Biochemist: A tyrosine on one of the target's helices sits amid a largely charged site. The target is a Cat operon transcriptional regulator from Eubacteriales, possibly just one domain, and the binder is a nanobody, numbered sequentially rather than by an antibody scheme.

Target: MELKQLEYFRAIVDAGTISGAARDLHMTQPPLSYQIKMLEEELQVPLFLRGKKRITLTEAGKTLYEQAGNLLMLSDLAKREVIKSSQSAFVNISLKKICF

Starting nanobody: QVQLVESGGGLVQAGGSLRLSCAASGSTFSDYTMGWYRQAPGKQREVVATSVNDRNTIYADSVKGRFTISRDNDKNTVDLQMNNLKPEDTADYYCRAQAKRFSSGGYDYWGQGTQVTVSS

Co-folded model of the target and the binder:
Amino acid sequence: MELKQLEYFRAIVDAGTISGAARDLHMTQPPLSYQIKMLEEELQVPLFLRGKKRITLTEAGKTLYEQAGNLLMLSDLAKREVIKSSQSAFVNISLKKICF
Amino acid sequence: QVQLVESGGGLVQAGGSLRLSCAASGSTFSDYTMGWYRQAPGKQREVVATSVNDRNTIYADSVKGRFTISRDNDKNTVDLQMNNLKPEDTADYYCRAQAKRFSSGGYDYWGQGTQVTVSS
Repeated sequence: MELKQLEYFRAIVDAGTISGAARDLHMTQPPLSYQIKMLEEELQVPLFLRGKKRITLTEAGKTLYEQAGNLLMLSDLAKREVIKSSQSAFVNISLKKICF
Repeated sequence: QVQLVESGGGLVQAGGSLRLSCAASGSTFSDYTMGWYRQAPGKQREVVATSVNDRNTIYADSVKGRFTISRDNDKNTVDLQMNNLKPEDTADYYCRAQAKRFSSGGYDYWGQGTQVTVSS
């Protein structure tokens, strides 16, 4: 499971359609659809309800939405801490910025 | 910067109802996924309800059918209607604004919290 796949998944949910997410990400639809299929295959659960005109989450999809948000935020905080350390400033990451 | 202020907490009898409100200032509400979280004494903070957009609303299993999140982008408010309250719903309740797009400068914003106590 890759962080990029989680970004695509959240972008699709936020936009409400795959076409909307493709526009927001400056991509075409087939790569996005493929990445969601790969996520569903890896997790062995559907993330979206079938037969809906708009993106509607399954219970597993709802769980992944919340977990993906936390993982992406933690990834950003880690990157920023690495950059700050190269600037000769030590900064402790506050747990108050991460909801667990 | 976004500032979040919660209100509506208090003491209520089991089976009762409360409506929590979160007012946001300093930014456009539509750019955020809004949610309510809670933390009981000695426990980790947990998600209660998240309003992603008009089509996707997420509830914790423990509150489904009892709690309703609603959002008003014009007023920059997000409310949590809590019905059929139980003693296990006793907690500090926090409003969260989560940016919809990853940015190198952005973080989640949290309110200061509002206490809900449900007596048996």

Structural biologist: That tyrosine is the target's Y65. Every structure and outcome here is computed, not measured. Each mutation is made in the nanobody and compared with the reference, the best design so far.

Biochemist: The first round is I58L in CDR2, where isoleucine rests against the target's K62 and Y65.

Structural biologist: Predicted affinity is essentially unchanged, so the reference stays. Leucine keeps K62 but loses Y65, while the binder's R96 gains a salt bridge to the target's E66, perhaps compensating.

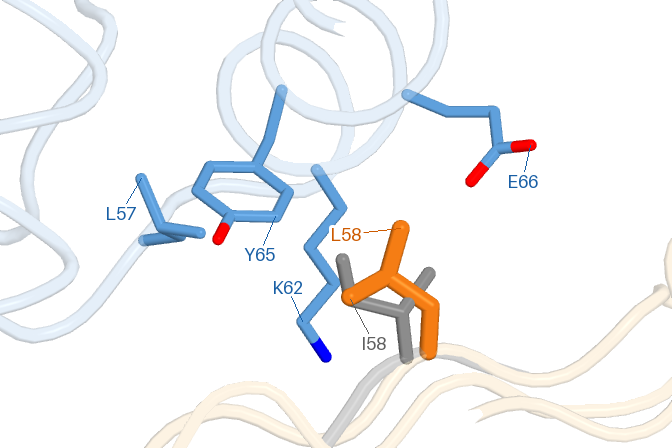
I58L beside target L57, K62, Y65 and E66, with the old side chain gray, the new one orange and target residues blue. Each close-up shows one of several predicted models, with close polar atoms joined by dashes; the text counts only contacts that most of the models share.

Biochemist: What about T33V in CDR1? The threonine lies against the target's Y65 and hydrogen bonds to it.

Structural biologist: The predicted effect is positive, and this becomes the reference. Valine only grazes the target's D14 and Y65, but the pose shifts and the binder's F102 meets the target's D24. The benefit may come from that repositioning.

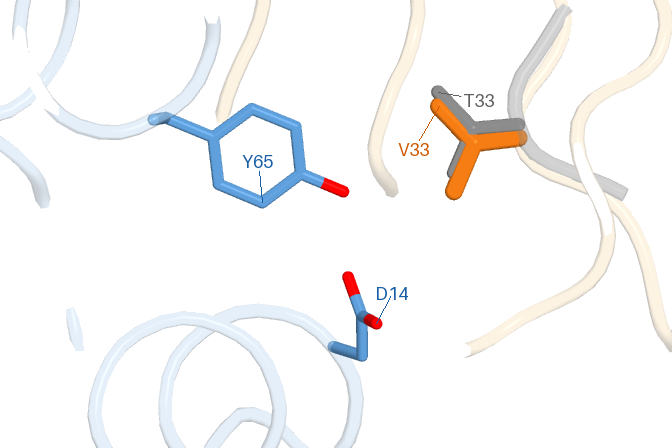
T33V with target D14 and Y65.

Biochemist: Then V33R, replacing that light touch on D14 and Y65?

Structural biologist: It is expected to hurt badly, and no reliable binding arrangement emerges. Arginine is probably too long for this spot.

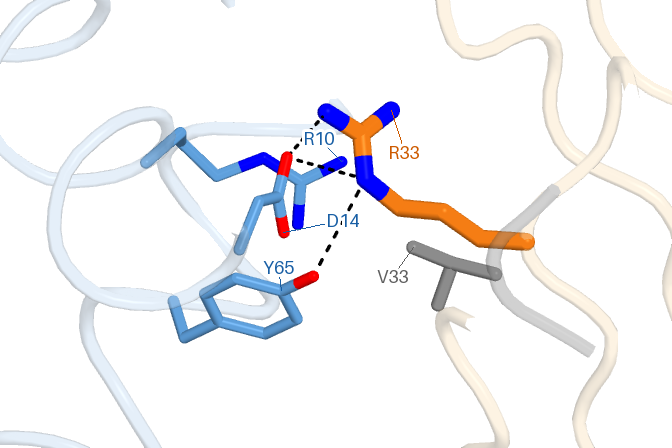
V33R with target R10, D14 and Y65.

Biochemist: N56D alters a CDR2 asparagine that hydrogen bonds to the backbone of the target's I55 and L57 and leans on L57.

Structural biologist: Predicted affinity falls. Aspartate trades those contacts for a salt bridge to the target's R54, the pose moves, and the binder's T50 and N53 lose hydrogen bonds to E66 and V13. Unlike asparagine, aspartate cannot donate to a backbone carbonyl, which may explain it.

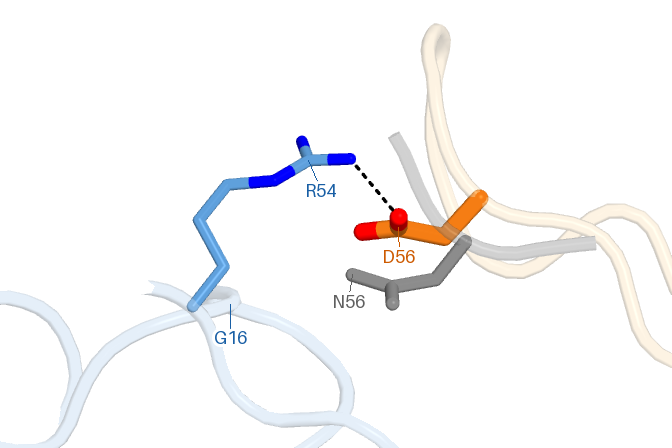
N56D with target G16 and R54, the old binder laid onto the new pose.

Biochemist: How does V33Y fare, at the valine brushing the target's D14 and Y65?

Structural biologist: The predicted effect is strongly negative, with no convincing placement of the binder. Taken with arginine, this suggests there is room only for a small side chain.

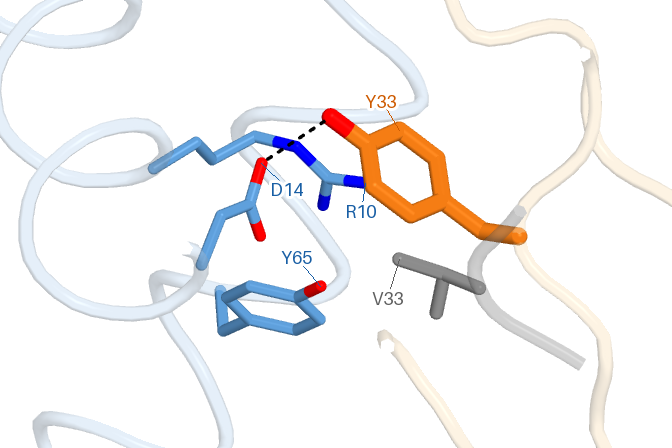
V33Y with target R10, D14 and Y65.

Biochemist: In CDR3, K100 lies against the target's D14. What does K100R do?

Structural biologist: It is expected to help, and joins T33V in the reference. Arginine keeps the contact and adds a salt bridge to D14. Its broad guanidinium group probably reaches the carboxylate more readily than lysine's amine.

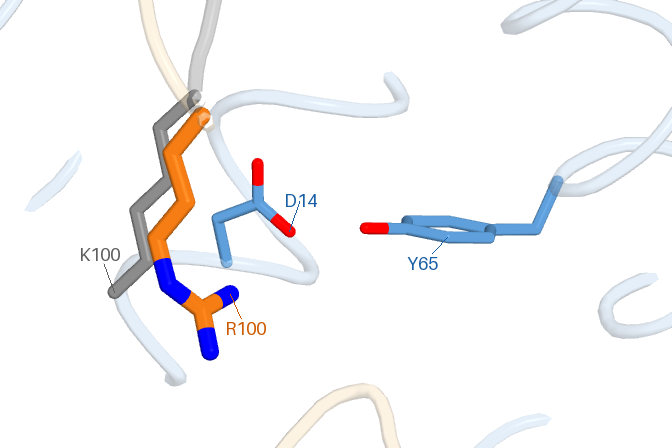
K100R with target D14 and Y65.

Biochemist: R55E reverses a charge in CDR2, where the arginine presses against the target's R54, positive beside positive.

Structural biologist: Predicted affinity rises, so the reference is now T33V+K100R+R55E. Glutamate still lies against R54 and forms a salt bridge with it, apparently turning repulsion into attraction.

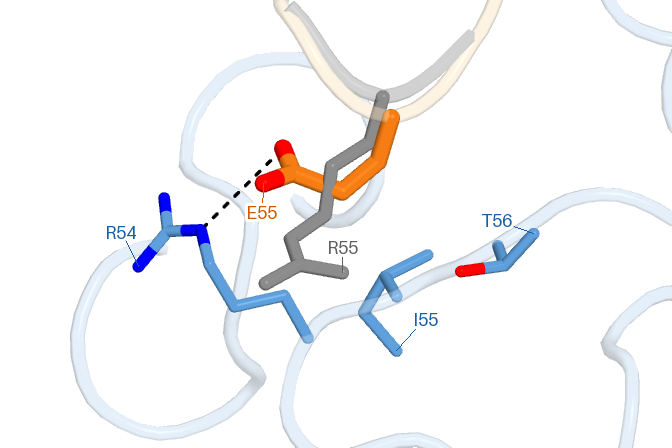
R55E with target R54, I55 and T56.

Biochemist: And T57L? This CDR2 threonine hydrogen bonds through its backbone to the target's K62.

Structural biologist: The predicted effect is neutral, and threonine stays. Leucine only skims K62, while the binder's D108 picks up the target's M73. The side chain here seems to matter little.

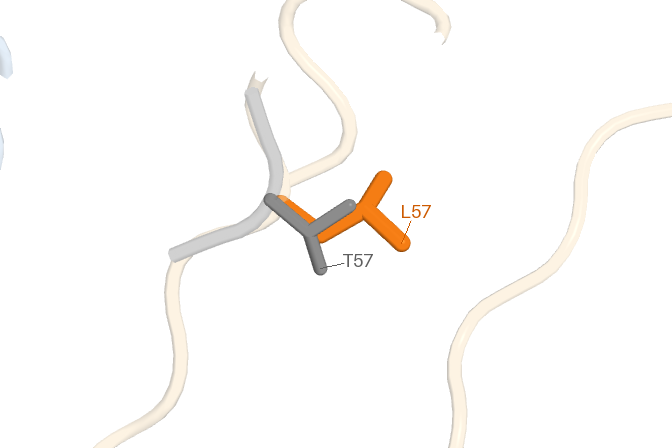
T57L, with no target residue close enough to be drawn.

Biochemist: V52W changes the CDR2 valine that sits against the target's Y65.

Structural biologist: Predicted affinity falls sharply, and the complex has no dependable modelled arrangement. Tryptophan's double ring probably cannot fit where valine meets the tyrosine.

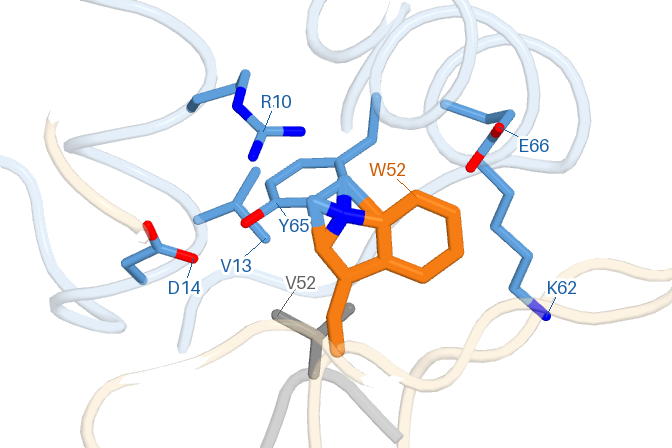
V52W with target R10, V13, D14, K62, Y65 and E66.

Biochemist: I58L returns on the current reference, where isoleucine touches the target's K62, Y65 and E66.

Structural biologist: This time it is expected to hurt. Leucine retains only K62, though the binder's Y37 and R96 gain polar contacts with E66, and R96 also with N70. Isoleucine now has more to lose, which may be why the same mutation fares differently.

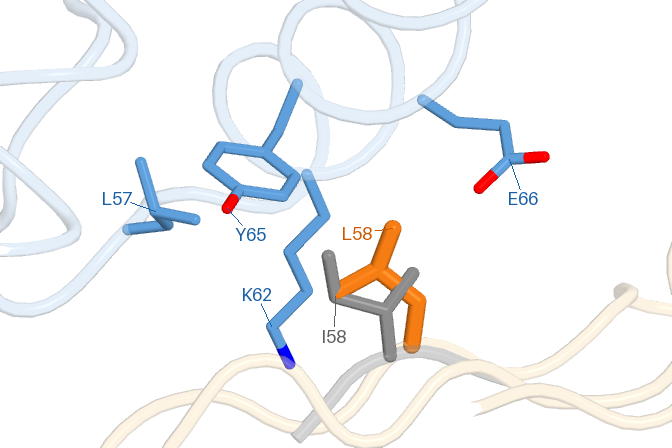
I58L with target L57, K62, Y65 and E66.

Biochemist: R101 in CDR3 now forms salt bridges with the target's E7 and D76. What happens with R101P?

Structural biologist: The predicted effect is heavily negative. Proline rests on the target's R10, the pose shifts, and the binder's R100 no longer lies against D14. Losing the charge probably costs, and proline may also distort the loop.

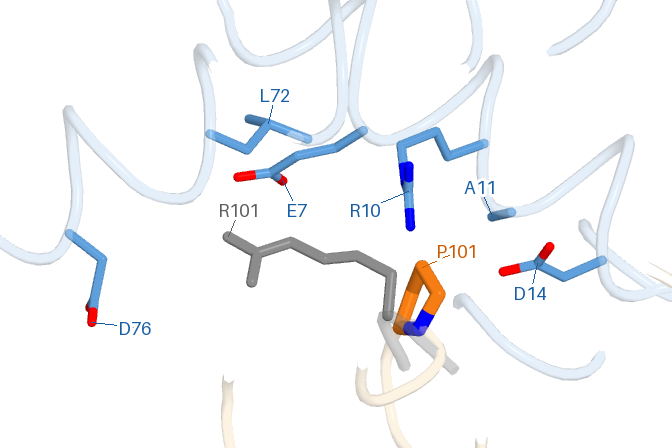
R101P with target E7, R10, A11, D14, L72 and D76.

Biochemist: And R101Y, at the same arginine between E7 and D76?

Structural biologist: Predicted affinity falls, though less than with proline. Tyrosine contacts E7 and hydrogen bonds to it, but both salt bridges are gone. This acidic patch seems to prefer a positive charge.

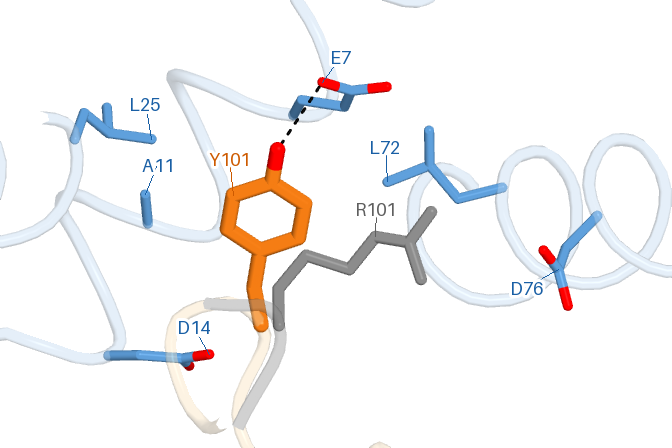
R101Y with target E7, A11, D14, L25, L72 and D76.

Biochemist: N56Q lengthens the asparagine that holds the backbone of the target's I55 and L57.

Structural biologist: It is expected to hurt severely. Glutamine makes only glancing contact with the target's V13, I55 and L57. The shifted pose puts the binder's D61 and K64 near like charges, E59 and K62. Alongside aspartate, this suggests that both the amide and its reach matter.

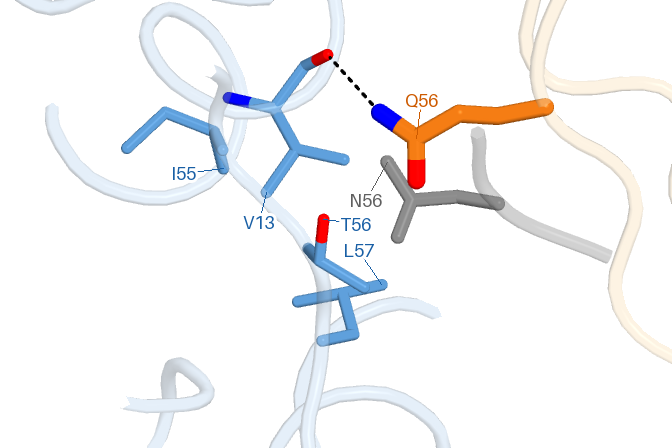
N56Q with target V13, I55, T56 and L57.

Biochemist: What of R96E in CDR3? That arginine only just reaches the target's M73.

Structural biologist: Predicted affinity falls steeply. Glutamate finds no lasting partner, and the binder's T50 loses its hydrogen bond to E66. The direct contacts hardly explain so large a drop, though a negative charge near E66 might.

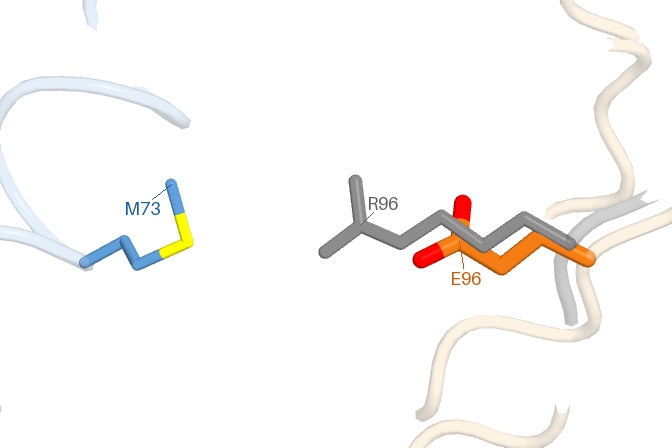
R96E with target M73.

Biochemist: T50G removes the CDR2 side chain that hydrogen bonds to the target's E66.

Structural biologist: The predicted effect is large and negative. Glycine makes no stable contact, the pose changes, and the binder's I58 leaves E66. The binder's Y37 bonds to E66 instead, but seems a poor substitute for threonine's hydroxyl.

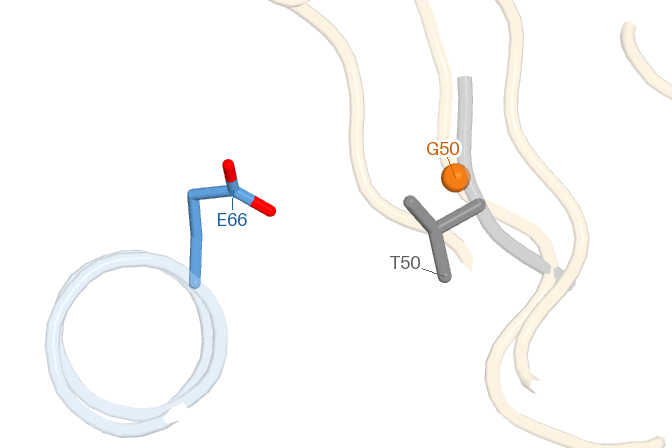
T50G with target E66.

Biochemist: I58S puts a small polar residue where isoleucine spans the target's K62, Y65 and E66.

Structural biologist: That is expected to hurt. Serine reaches only K62, the pose shifts, and the bond from T50 to E66 goes, although CDR3 gains contacts with the target's M73 and D76. Serine probably offers too little nonpolar surface.

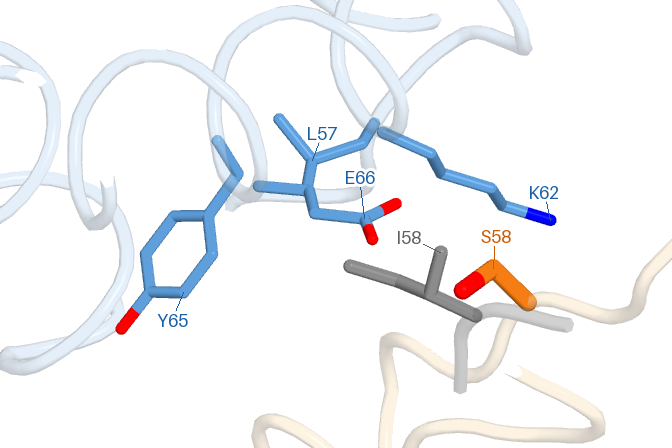
I58S with target L57, K62, Y65 and E66.

Biochemist: N53 in CDR2 hydrogen bonds to the backbone of the target's V13. What about N53Y?

Structural biologist: Predicted affinity falls a long way. Tyrosine bonds to the backbone of D14 instead and lies against D14 and A15. The binder moves, loosening the fit of E55 against R54 and R100 against D14. The ring probably crowds its neighbours out of place.

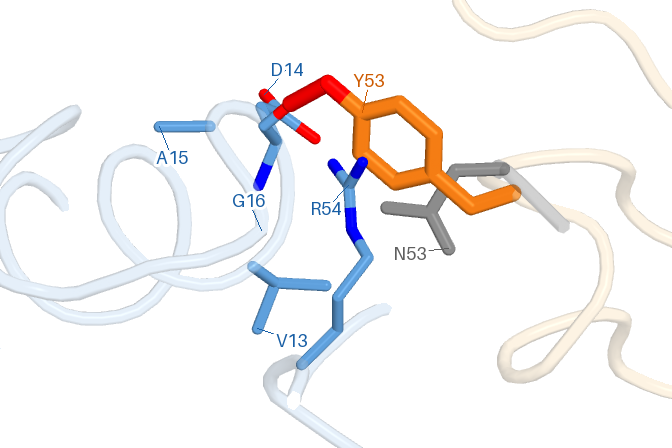
N53Y with target V13, D14, A15, G16 and R54.

Biochemist: I58F brings a ring to the isoleucine's place against the target's K62, Y65 and E66.

Structural biologist: The predicted effect is markedly negative. Phenylalanine touches the target's L57, K62 and Y65 but not E66, and T50 again loses its bond to E66. With leucine and serine, this points to isoleucine's shape mattering more than hydrophobicity alone.

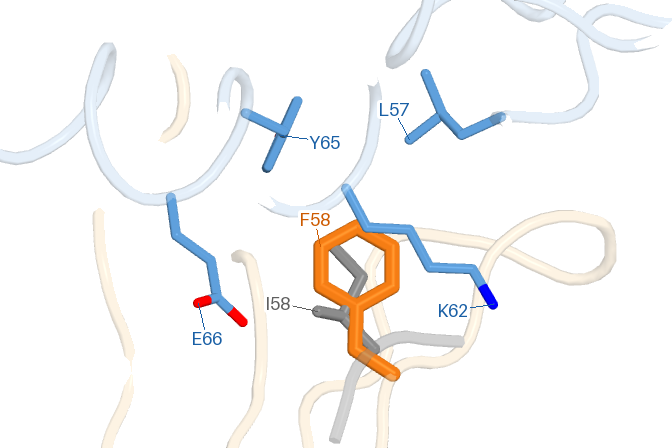
I58F with target L57, K62, Y65 and E66.

Biochemist: And T50H, at the threonine bonded to the target's E66?

Structural biologist: It is expected to hurt a great deal. Yet histidine still hydrogen bonds to E66 and lies against it, and CDR3 gains contacts with the target's M73 and R80. The contacts do not explain the loss, though with glycine it suggests that threonine's size matters too.

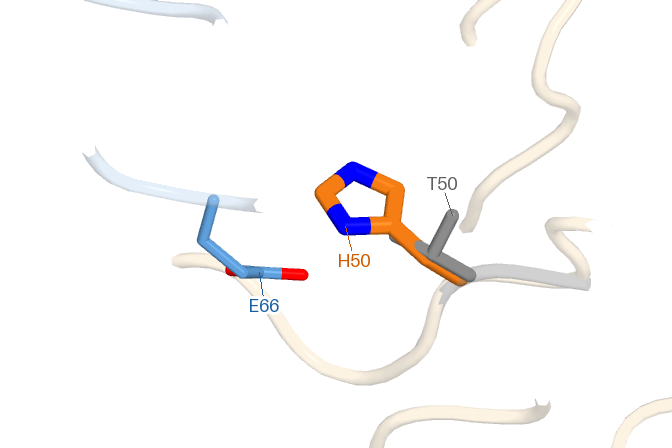
T50H with target E66.

Biochemist: Which design comes out best overall?

Structural biologist: It is T33V+K100R+R55E, with predicted binding far better than the start and a confidently modelled interface.

Final nanobody: QVQLVESGGGLVQAGGSLRLSCAASGSTFSDYVMGWYRQAPGKQREVVATSVNDENTIYADSVKGRFTISRDNDKNTVDLQMNNLKPEDTADYYCRAQARRFSSGGYDYWGQGTQVTVSS

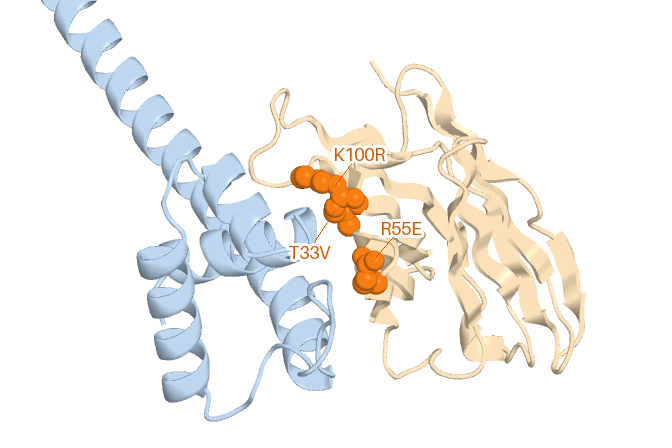
The whole final complex, with the target pale blue, the binder pale orange and side chains that differ from the start as orange spheres.

Biochemist: So what does this target want from a binder?

Structural biologist: The predictions favor complementary charges: arginine at binder position 100 for the target's D14, arginine at 101 for E7 and D76, and glutamate at 55 for R54. Around the target's Y65 and E66, they favor compact, branched side chains, namely V33, T50, V52 and I58, with the threonine bonding to E66. The binder's N53 and N56 supply short amides for the target's backbone at V13, I55 and L57.

The binder's V47, K64, Q98 and F102 also contact the target, but were never varied, while position 57 tolerates leucine. The predictions argue against bulky residues at 33, 50, 52, 53 and 58, trimming 50 or 58, changing the length or charge at 56, an acid at 96, and losing the positive charge at 101.